Substitutions in a minibinder against DNA recombination-mediator protein A

A leucine at the head of a helix, just beyond a loop, marks this site on DNA recombination-mediator protein A from Bacteroidota. The starting 86-residue minibinder met the site with strands and loops. All structures and binding effects described here were computed, not measured.

Target: MILGITGHQDLKSFNLDWIKFTVNNFLKENDIIKGLSSLAIGSDQLFCRQLIKKNIPYDVIIPCDNYISTFKTLKDSESFLGLLNMSKGIYTLNFDKPSESAFYSAGIEIVNKASVIIAIWDGKPAKGLGGTGDIVKIALQQKKSVYHINPVNEQSKYLISP

Starting binder: MLIYATVTAGEKGKTFFLLIVYIYKEKKTYIAVFDASDPDNPANSLHGSINDDGKVKVYSKPKSLSEDTAKEIVREAKKIIEEAEQ

The predicted pose of the binder on its target:
């Protein structure tokens, strides 16, 4: 299983211990060859930290050349660079600067390469291009399995493809 | 390899925090530099990279910092991590 991540960047209002526990249980119940992430703040980085704890490798999809500048504080830069340093492969998309199109294309690349997607997602439609709801929709359209981790109601299950 | 460094530079002895990481698979060194007096202010941060062939990129820098000076800071950070690997 090649496991991709999509999910919310702002997890401050949720039970992080429940999210971590739920991700960890999924990793225990399945045979994971590697993870795929863009190392965005929040869900992406939480996911990769659980992979590290389980000694599961991950590759990084970098949306654009100037992605590092979006990690604007010392804490955010340290987190991103530390996780990038622990990665096994890095693939940079052909965009120069941060944009909705670059982030959308990174999400698509993860869906294309993954067999299963974890979505840490409240279930609501995306507010902008390439939000979590858009990536989930595309994954289901491509007949990929999506494991929905809903932090609002603390439930998790595979989504049913239409 | 990731290195944390503190550097004092300039006529007034201003202090900066440096994050330097060499990504072996990319053959590239990433550098992030922050003003130690205000490390959470993105206007005062520098992000750059240098590959093993010497190609330097500056992704962001303070407005008051020249492009040439930013590139020299990136080149100096590569020397720091090269020395640490020996």
């Amino acid at each position: 299983m090649i496991l991709g991540i999509t999910g919310h960047q702002d997890l401050k209002s949720f039970n992080l211990d429940w999210i971590k526990f739920t991700v960890n249980n999924f990793l225990k119940e399945n045979d994971i060859i590697k993870g795929l992430s863009s190392l965005a703040i929040g869900s992406d980085q939480l996911f990769c930290r659980q992979l590290i704890k389980k000694n599961i490798p991950y590759d990084v999809i970098i949306p654009c050349d100037n992605y590092i500048s979006t990690f604007k504080t010392l804490k955010d830069s340290e987190s991103f660079l530390g996780l990038l340093n622990m990665s096994k492969g890095i693939y940079t998309l052909n965009f120069d600067k941060p944009s909705e199109s670059a982030f959308y294309s990174a999400g698509i690349e993860i869906v294309n390469k993954a067999s299963v997607i974890i979505a840490i997602w409240d279930g609501k439609p995306a507010k902008g291009l390439g939000g979590t709801g858009d990536i989930v929709k595309i994954a289901l359209q491509q007949k990929k399995s999506v494991y929905h981790i809903n932090p609002v109601n603390e439930q998790s299950k595979y989504l049913i493809s239409p | 390899m990731l290195i944390y460094a503190t550097v004092t530079a300039g006529e007034k002895g201003k202090t900066f925090f440096l994050l330097i990481v060499y990504i072996y698979k990319e053959k590239k060194t990433y550098i992030a530099v922050f003003d130690a007096s205000d490390p959470d202010n993105p206007a005062n941060s520098l992000h750059g990279s240098i590959n093993d062939d010497g190609k330097v990129k500056v992704y962001s820098k303070p407005k008051s910092l020249s492009e040439d000076t930013a590139k020299e800071i990136v080149r100096e950070a590569k020397k720091i991590i090269e020395e640490a690997e020996q």

Below, residues numbered 65 and above belong to the target, and the rest to the binder. Each design was made from the best so far, called the parent.

1. The first design carried Y30→D + F34→L. On the third strand, Y30 had packed against target I68, L81 and L84, and F34 against T73, L74 and S77. Given these substitutions, the binder was predicted to bind much worse. No reliable complex emerged, plausibly because a charge now faced a hydrophobic patch.

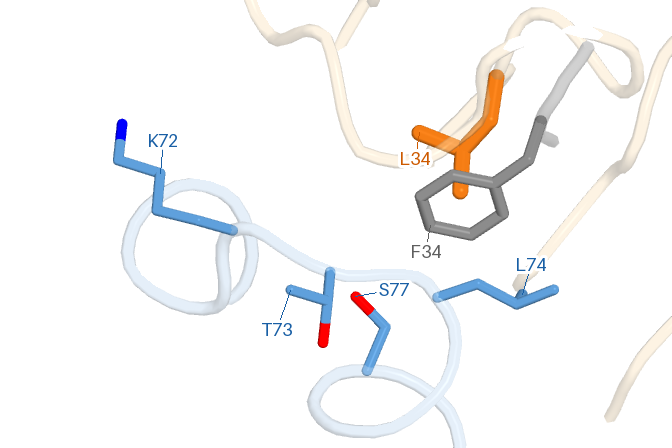
F34→L near target T73, L74 and S77, with the old side chain gray, the new one orange and target residues blue. Only one of the repeated predictions is pictured each time, with dashes for its possible hydrogen bonds; the text counts only contacts that most of the models share.

2. In P42→M + Y59→S, the loop proline had touched K72, while the fifth-strand tyrosine had covered D65, N66 and I68. Versus the parent, this was probably the weaker binder. M42 touched L74 instead, and S59 kept only N66, apparently too small to span the tyrosine's surface.

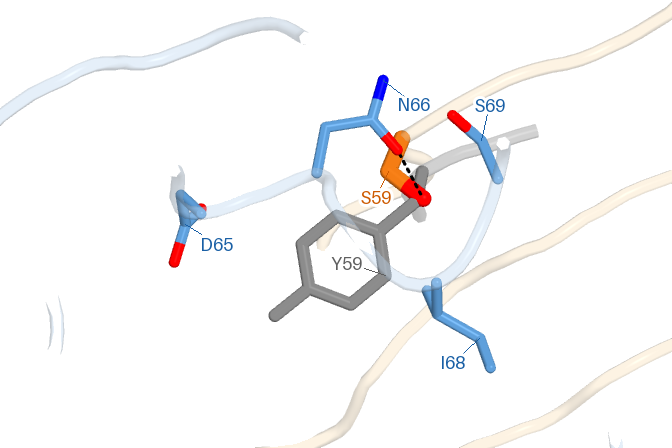
Y59→S near target D65, N66 and I68.

3. The binder was altered by I23→V + Y30→F. Second-strand I23 had lain against L84 and N85, and Y30 against the hydrophobic patch. Its predicted grip loosened. F30 kept the tyrosine's partners, but V23 traded N85 for I90, and Y59 lost its backbone hydrogen bond to N66. Either trimmed side chain could have disturbed the fit.

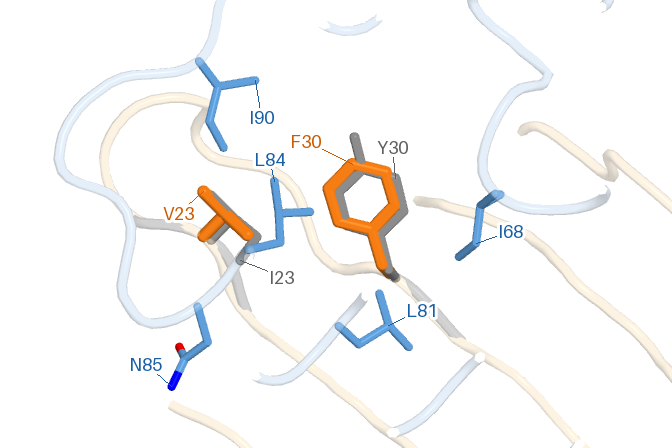
Y30→F and I23→V near target I68, L81, L84 and N85.

4. E26→W + Y59→H replaced a loop glutamate touching I90 and the tyrosine over D65, N66 and I68. Predicted binding trailed the parent's by far. W26 added T92, and H59 kept the same neighbours, though a side-chain hydrogen bond to N66 replaced the backbone one. These contacts scarcely explained so large a loss.

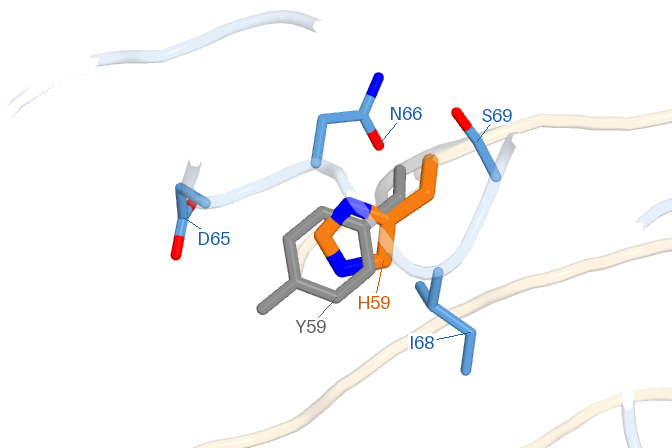
Y59→H near target D65, N66 and I68.

5. P42→Q + K57→N removed the proline beside K72 and a fifth-strand lysine salt-bridged to D65. So changed, the binder was expected to bind worse. Q42 hydrogen-bonded to K72, but short, neutral N57 made no lasting contact. The lost charge pair may have outweighed the new bond.

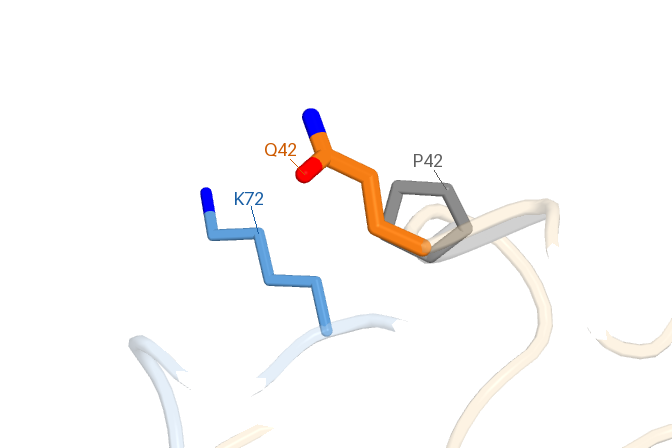
P42→Q near target K72.

6. Next came L19→M + H47→R. Second-strand L19 had touched L74, S77 and E78. Fourth-strand H47 had packed on I68 and hydrogen-bonded to S77 and the F71 backbone. Against the parent, this variant was likely weaker. M19 kept its partners, while R47 gained K72 but lost S77, and Y59 lost its backbone bond. Arginine perhaps fitted the histidine's niche poorly.

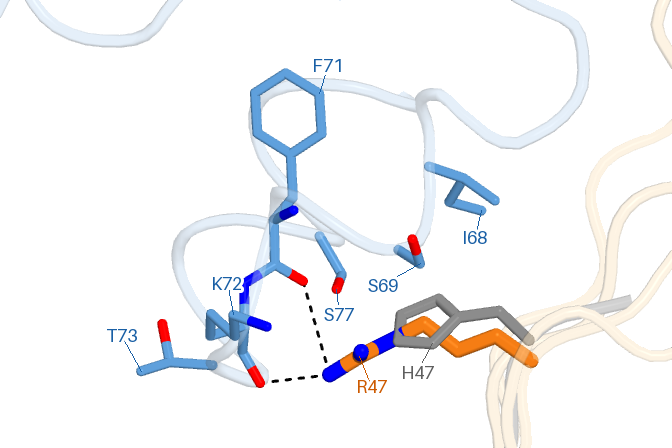
H47→R near target I68, F71, K72 and S77.

7. I23→N + A32→V changed the isoleucine against L84 and N85 and a third-strand alanine that only grazed S77 and L81. The modelled grip stayed about the same, and the parent was retained. N23 gave up L84 but hydrogen-bonded to N85, while V32 reached S77. Gains and losses may have cancelled.

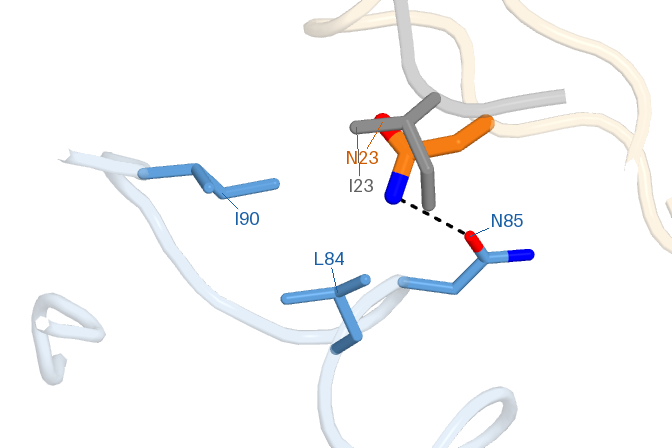
I23→N near target L84 and N85.

8. I23→V + Y59→T shortened the side chains facing L84 and N85 and covering D65, N66 and I68. Computed binding fell far below the parent's. V23 held only L84, and T59 only N66. Packing lost at both positions probably contributed.

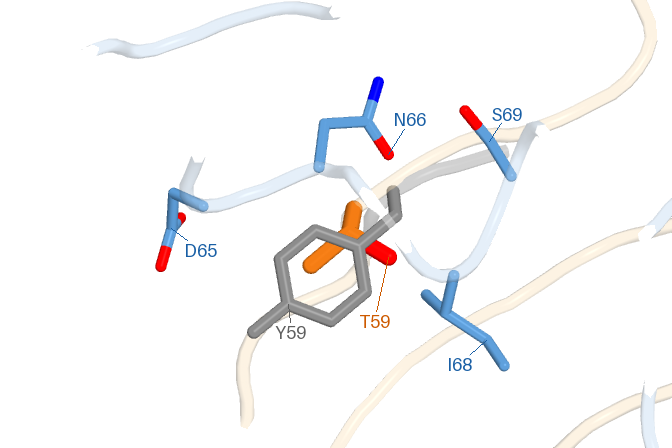
Y59→T near target D65, N66 and I68.

9. I23→H + E26→F put rings in place of the residues touching L84, N85 and I90. With them, the binder was predicted to bind worse. H23 left its helix partners for S87 and I90, F26 added G89, and Y30 lost L81. The new contacts seemed a poor exchange for helix packing.

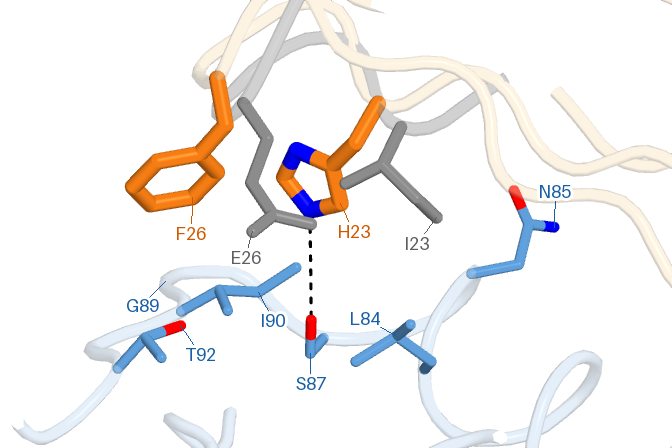
I23→H and E26→F near target L84, N85, S87, G89 and I90.

10. A32→I + D40→E enlarged the alanine that skimmed S77 and L81 and a loop aspartate touching T73. Versus the parent, this was probably the stronger binder, and it became the new parent. I32 packed against I68 and S77, while E40 added a hydrogen bond to T73. Filling a gap, extending a polar group, or both may have helped.

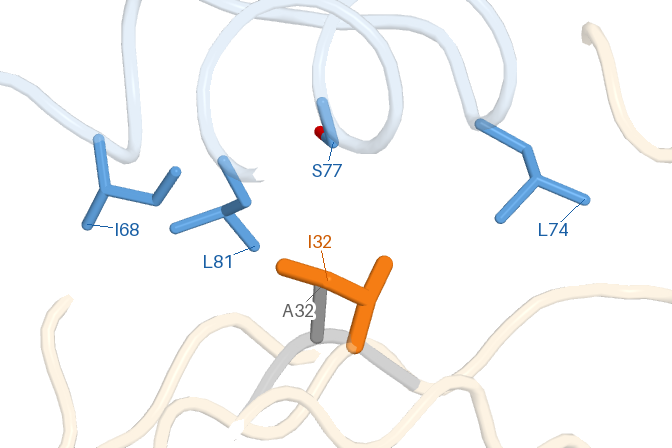
A32→I near target I68, S77 and L81.

11. The new parent was altered by P42→D + H47→Q. P42 had touched K72, while H47 had packed on I68 and S69 and bonded to the F71 backbone. The predicted grip loosened greatly. D42 formed no salt bridge with K72, and Q47 kept the F71 bond but lost I68. Contacts with E78 also lapsed, suggesting that the fit had shifted without the two rings.

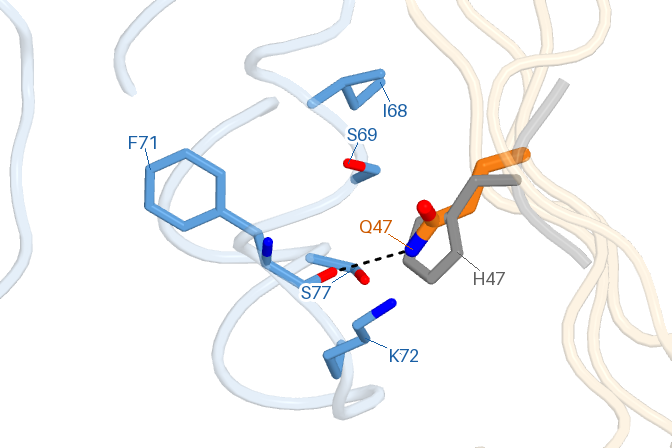
H47→Q near target I68, S69 and F71.

12. P39→Q + Y59→N replaced a loop proline, which had packed on L74 and shared a backbone hydrogen bond with it, and the tyrosine over D65, N66 and I68. Modelled binding lagged far behind the parent's. Q39 hardly reached L74, and N59 bonded to the D65 backbone but lost the backbone bond to N66. Both ends of this contact area seemed less secure.

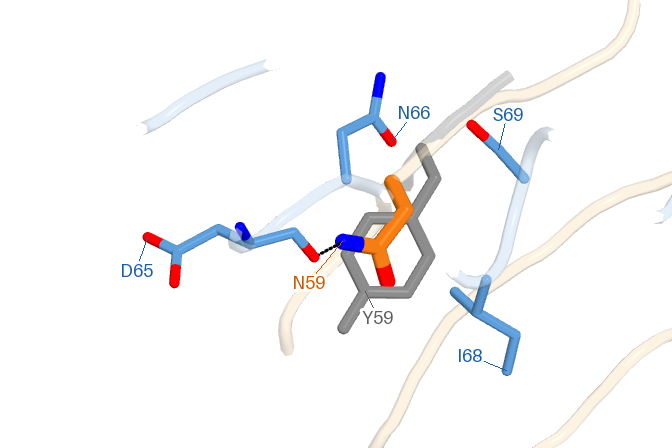
Y59→N near target D65, N66 and I68.

13. Y4→K + I23→V changed a first-strand tyrosine hydrogen-bonded to E78 and the isoleucine against L84 and N85. Given this pair, the binder was expected to bind worse. K4 formed a salt bridge with E78, but V23 lost N85, and P39 left L74. The charge pair apparently could not offset those losses.

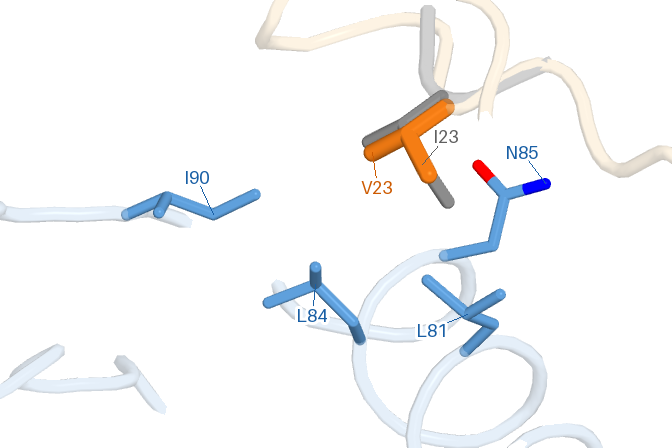
I23→V near target L84 and N85.

14. In K25→Q + P39→G, the loop lysine had lain along S87 and K88, and the proline against L74. Beside the parent, this was probably a much weaker binder. Q25 bonded to the backbone from S87 to G89, but G39 lost steady contact, and H47 lost I68 and F71. Glycine may have left the loop too flexible.

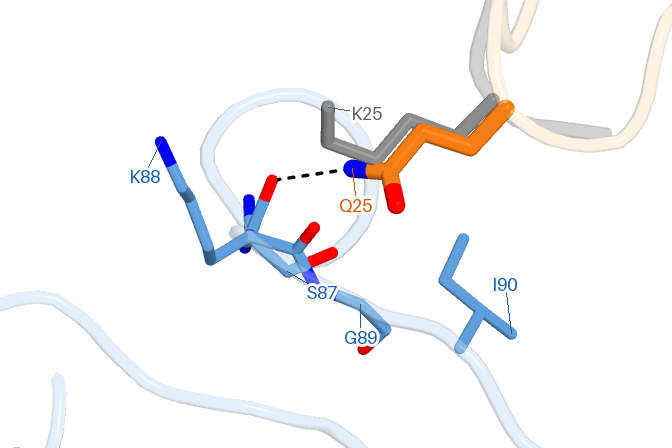
K25→Q near target S87, K88 and G89.

15. Y24→M + S60→G altered a loop tyrosine that brushed N85 and a fifth-strand serine that brushed S69. The computed grip weakened. Neither new residue held a contact, and P39 left L74. The effect was presumably indirect, perhaps through the binder's own shape.

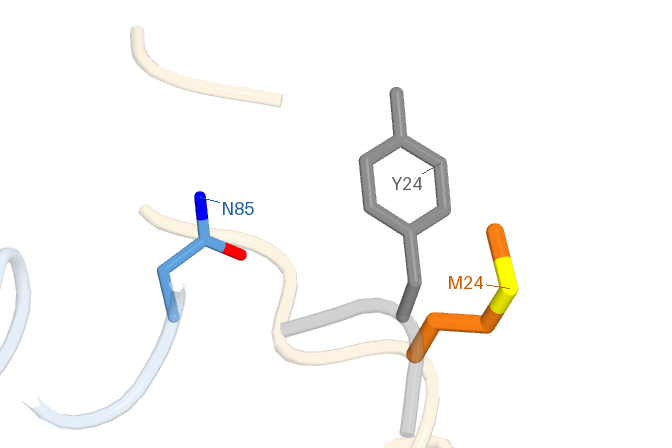
Y24→M near target N85.

16. E40→A + H47→V removed the side chains hydrogen-bonded to T73 and the F71 backbone. Predicted binding fell short of the parent's. A40 made no stable contact, V47 kept only I68, and P39 again left L74. Neither new side chain could form hydrogen bonds, a likely cost along this polar loop.

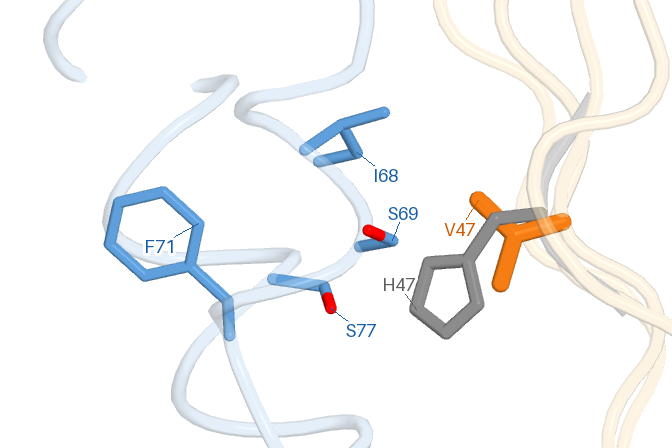
H47→V near target I68, S69 and F71.

17. L2→K + S45→L replaced a first-strand leucine against E78 and a loop serine that grazed K72. With these substitutions, the binder was predicted to bind better, and both were kept. K2 formed a salt bridge with E78, L45 packed on K72 and T73, and I32 shifted from I68 to L74 and L81. Charge pairing and added packing may both have contributed.

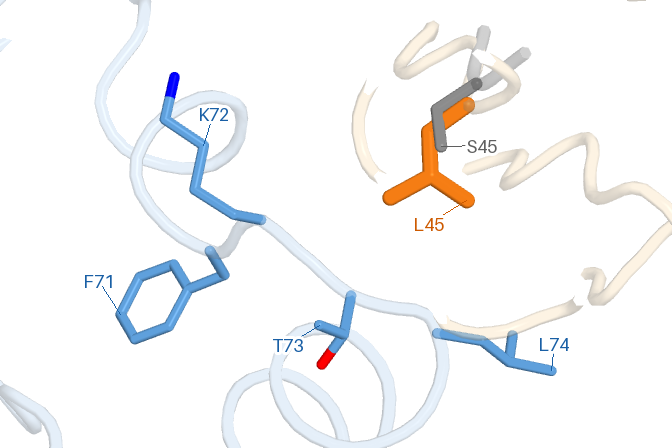
S45→L near target K72 and T73.

Design 17 was the best overall. It carried L2→K + A32→I + D40→E + S45→L and was predicted, with a confidently modelled interface, to bind far better than the start.

Final binder: MKIYATVTAGEKGKTFFLLIVYIYKEKKTYIIVFDASDPENPANLLHGSINDDGKVKVYSKPKSLSEDTAKEIVREAKKIIEEAEQ

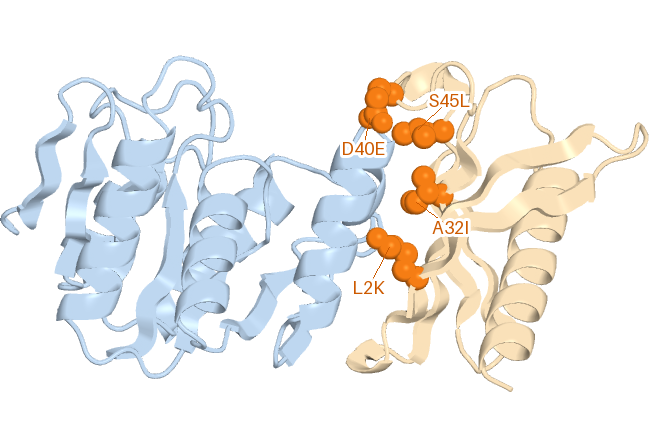
The final complex, with the target pale blue, the binder pale orange and substituted side chains as orange spheres.

Because substitutions came in pairs, each position's role remained an inference. The predictions favored hydrophobic cover for target L74, L81 and L84, supplied by binder L19, V21, I23, Y30, I32, F34 and P39. They favored lysines at 2 and 57 opposite E78 and D65, with Y4 also bonding to E78. Along the target's stretch from D65 to T73, they favored Y59 for broad packing, H47 for packing and backbone hydrogen bonds, P42 and L45 against K72, and glutamate at 40 reaching T73.

The predictions argued against replacing P39, P42, H47 or Y59, against valine at 23, and against aspartate facing the hydrophobic patch. New hydrogen bonds or salt bridges often failed to compensate when established packing was lost.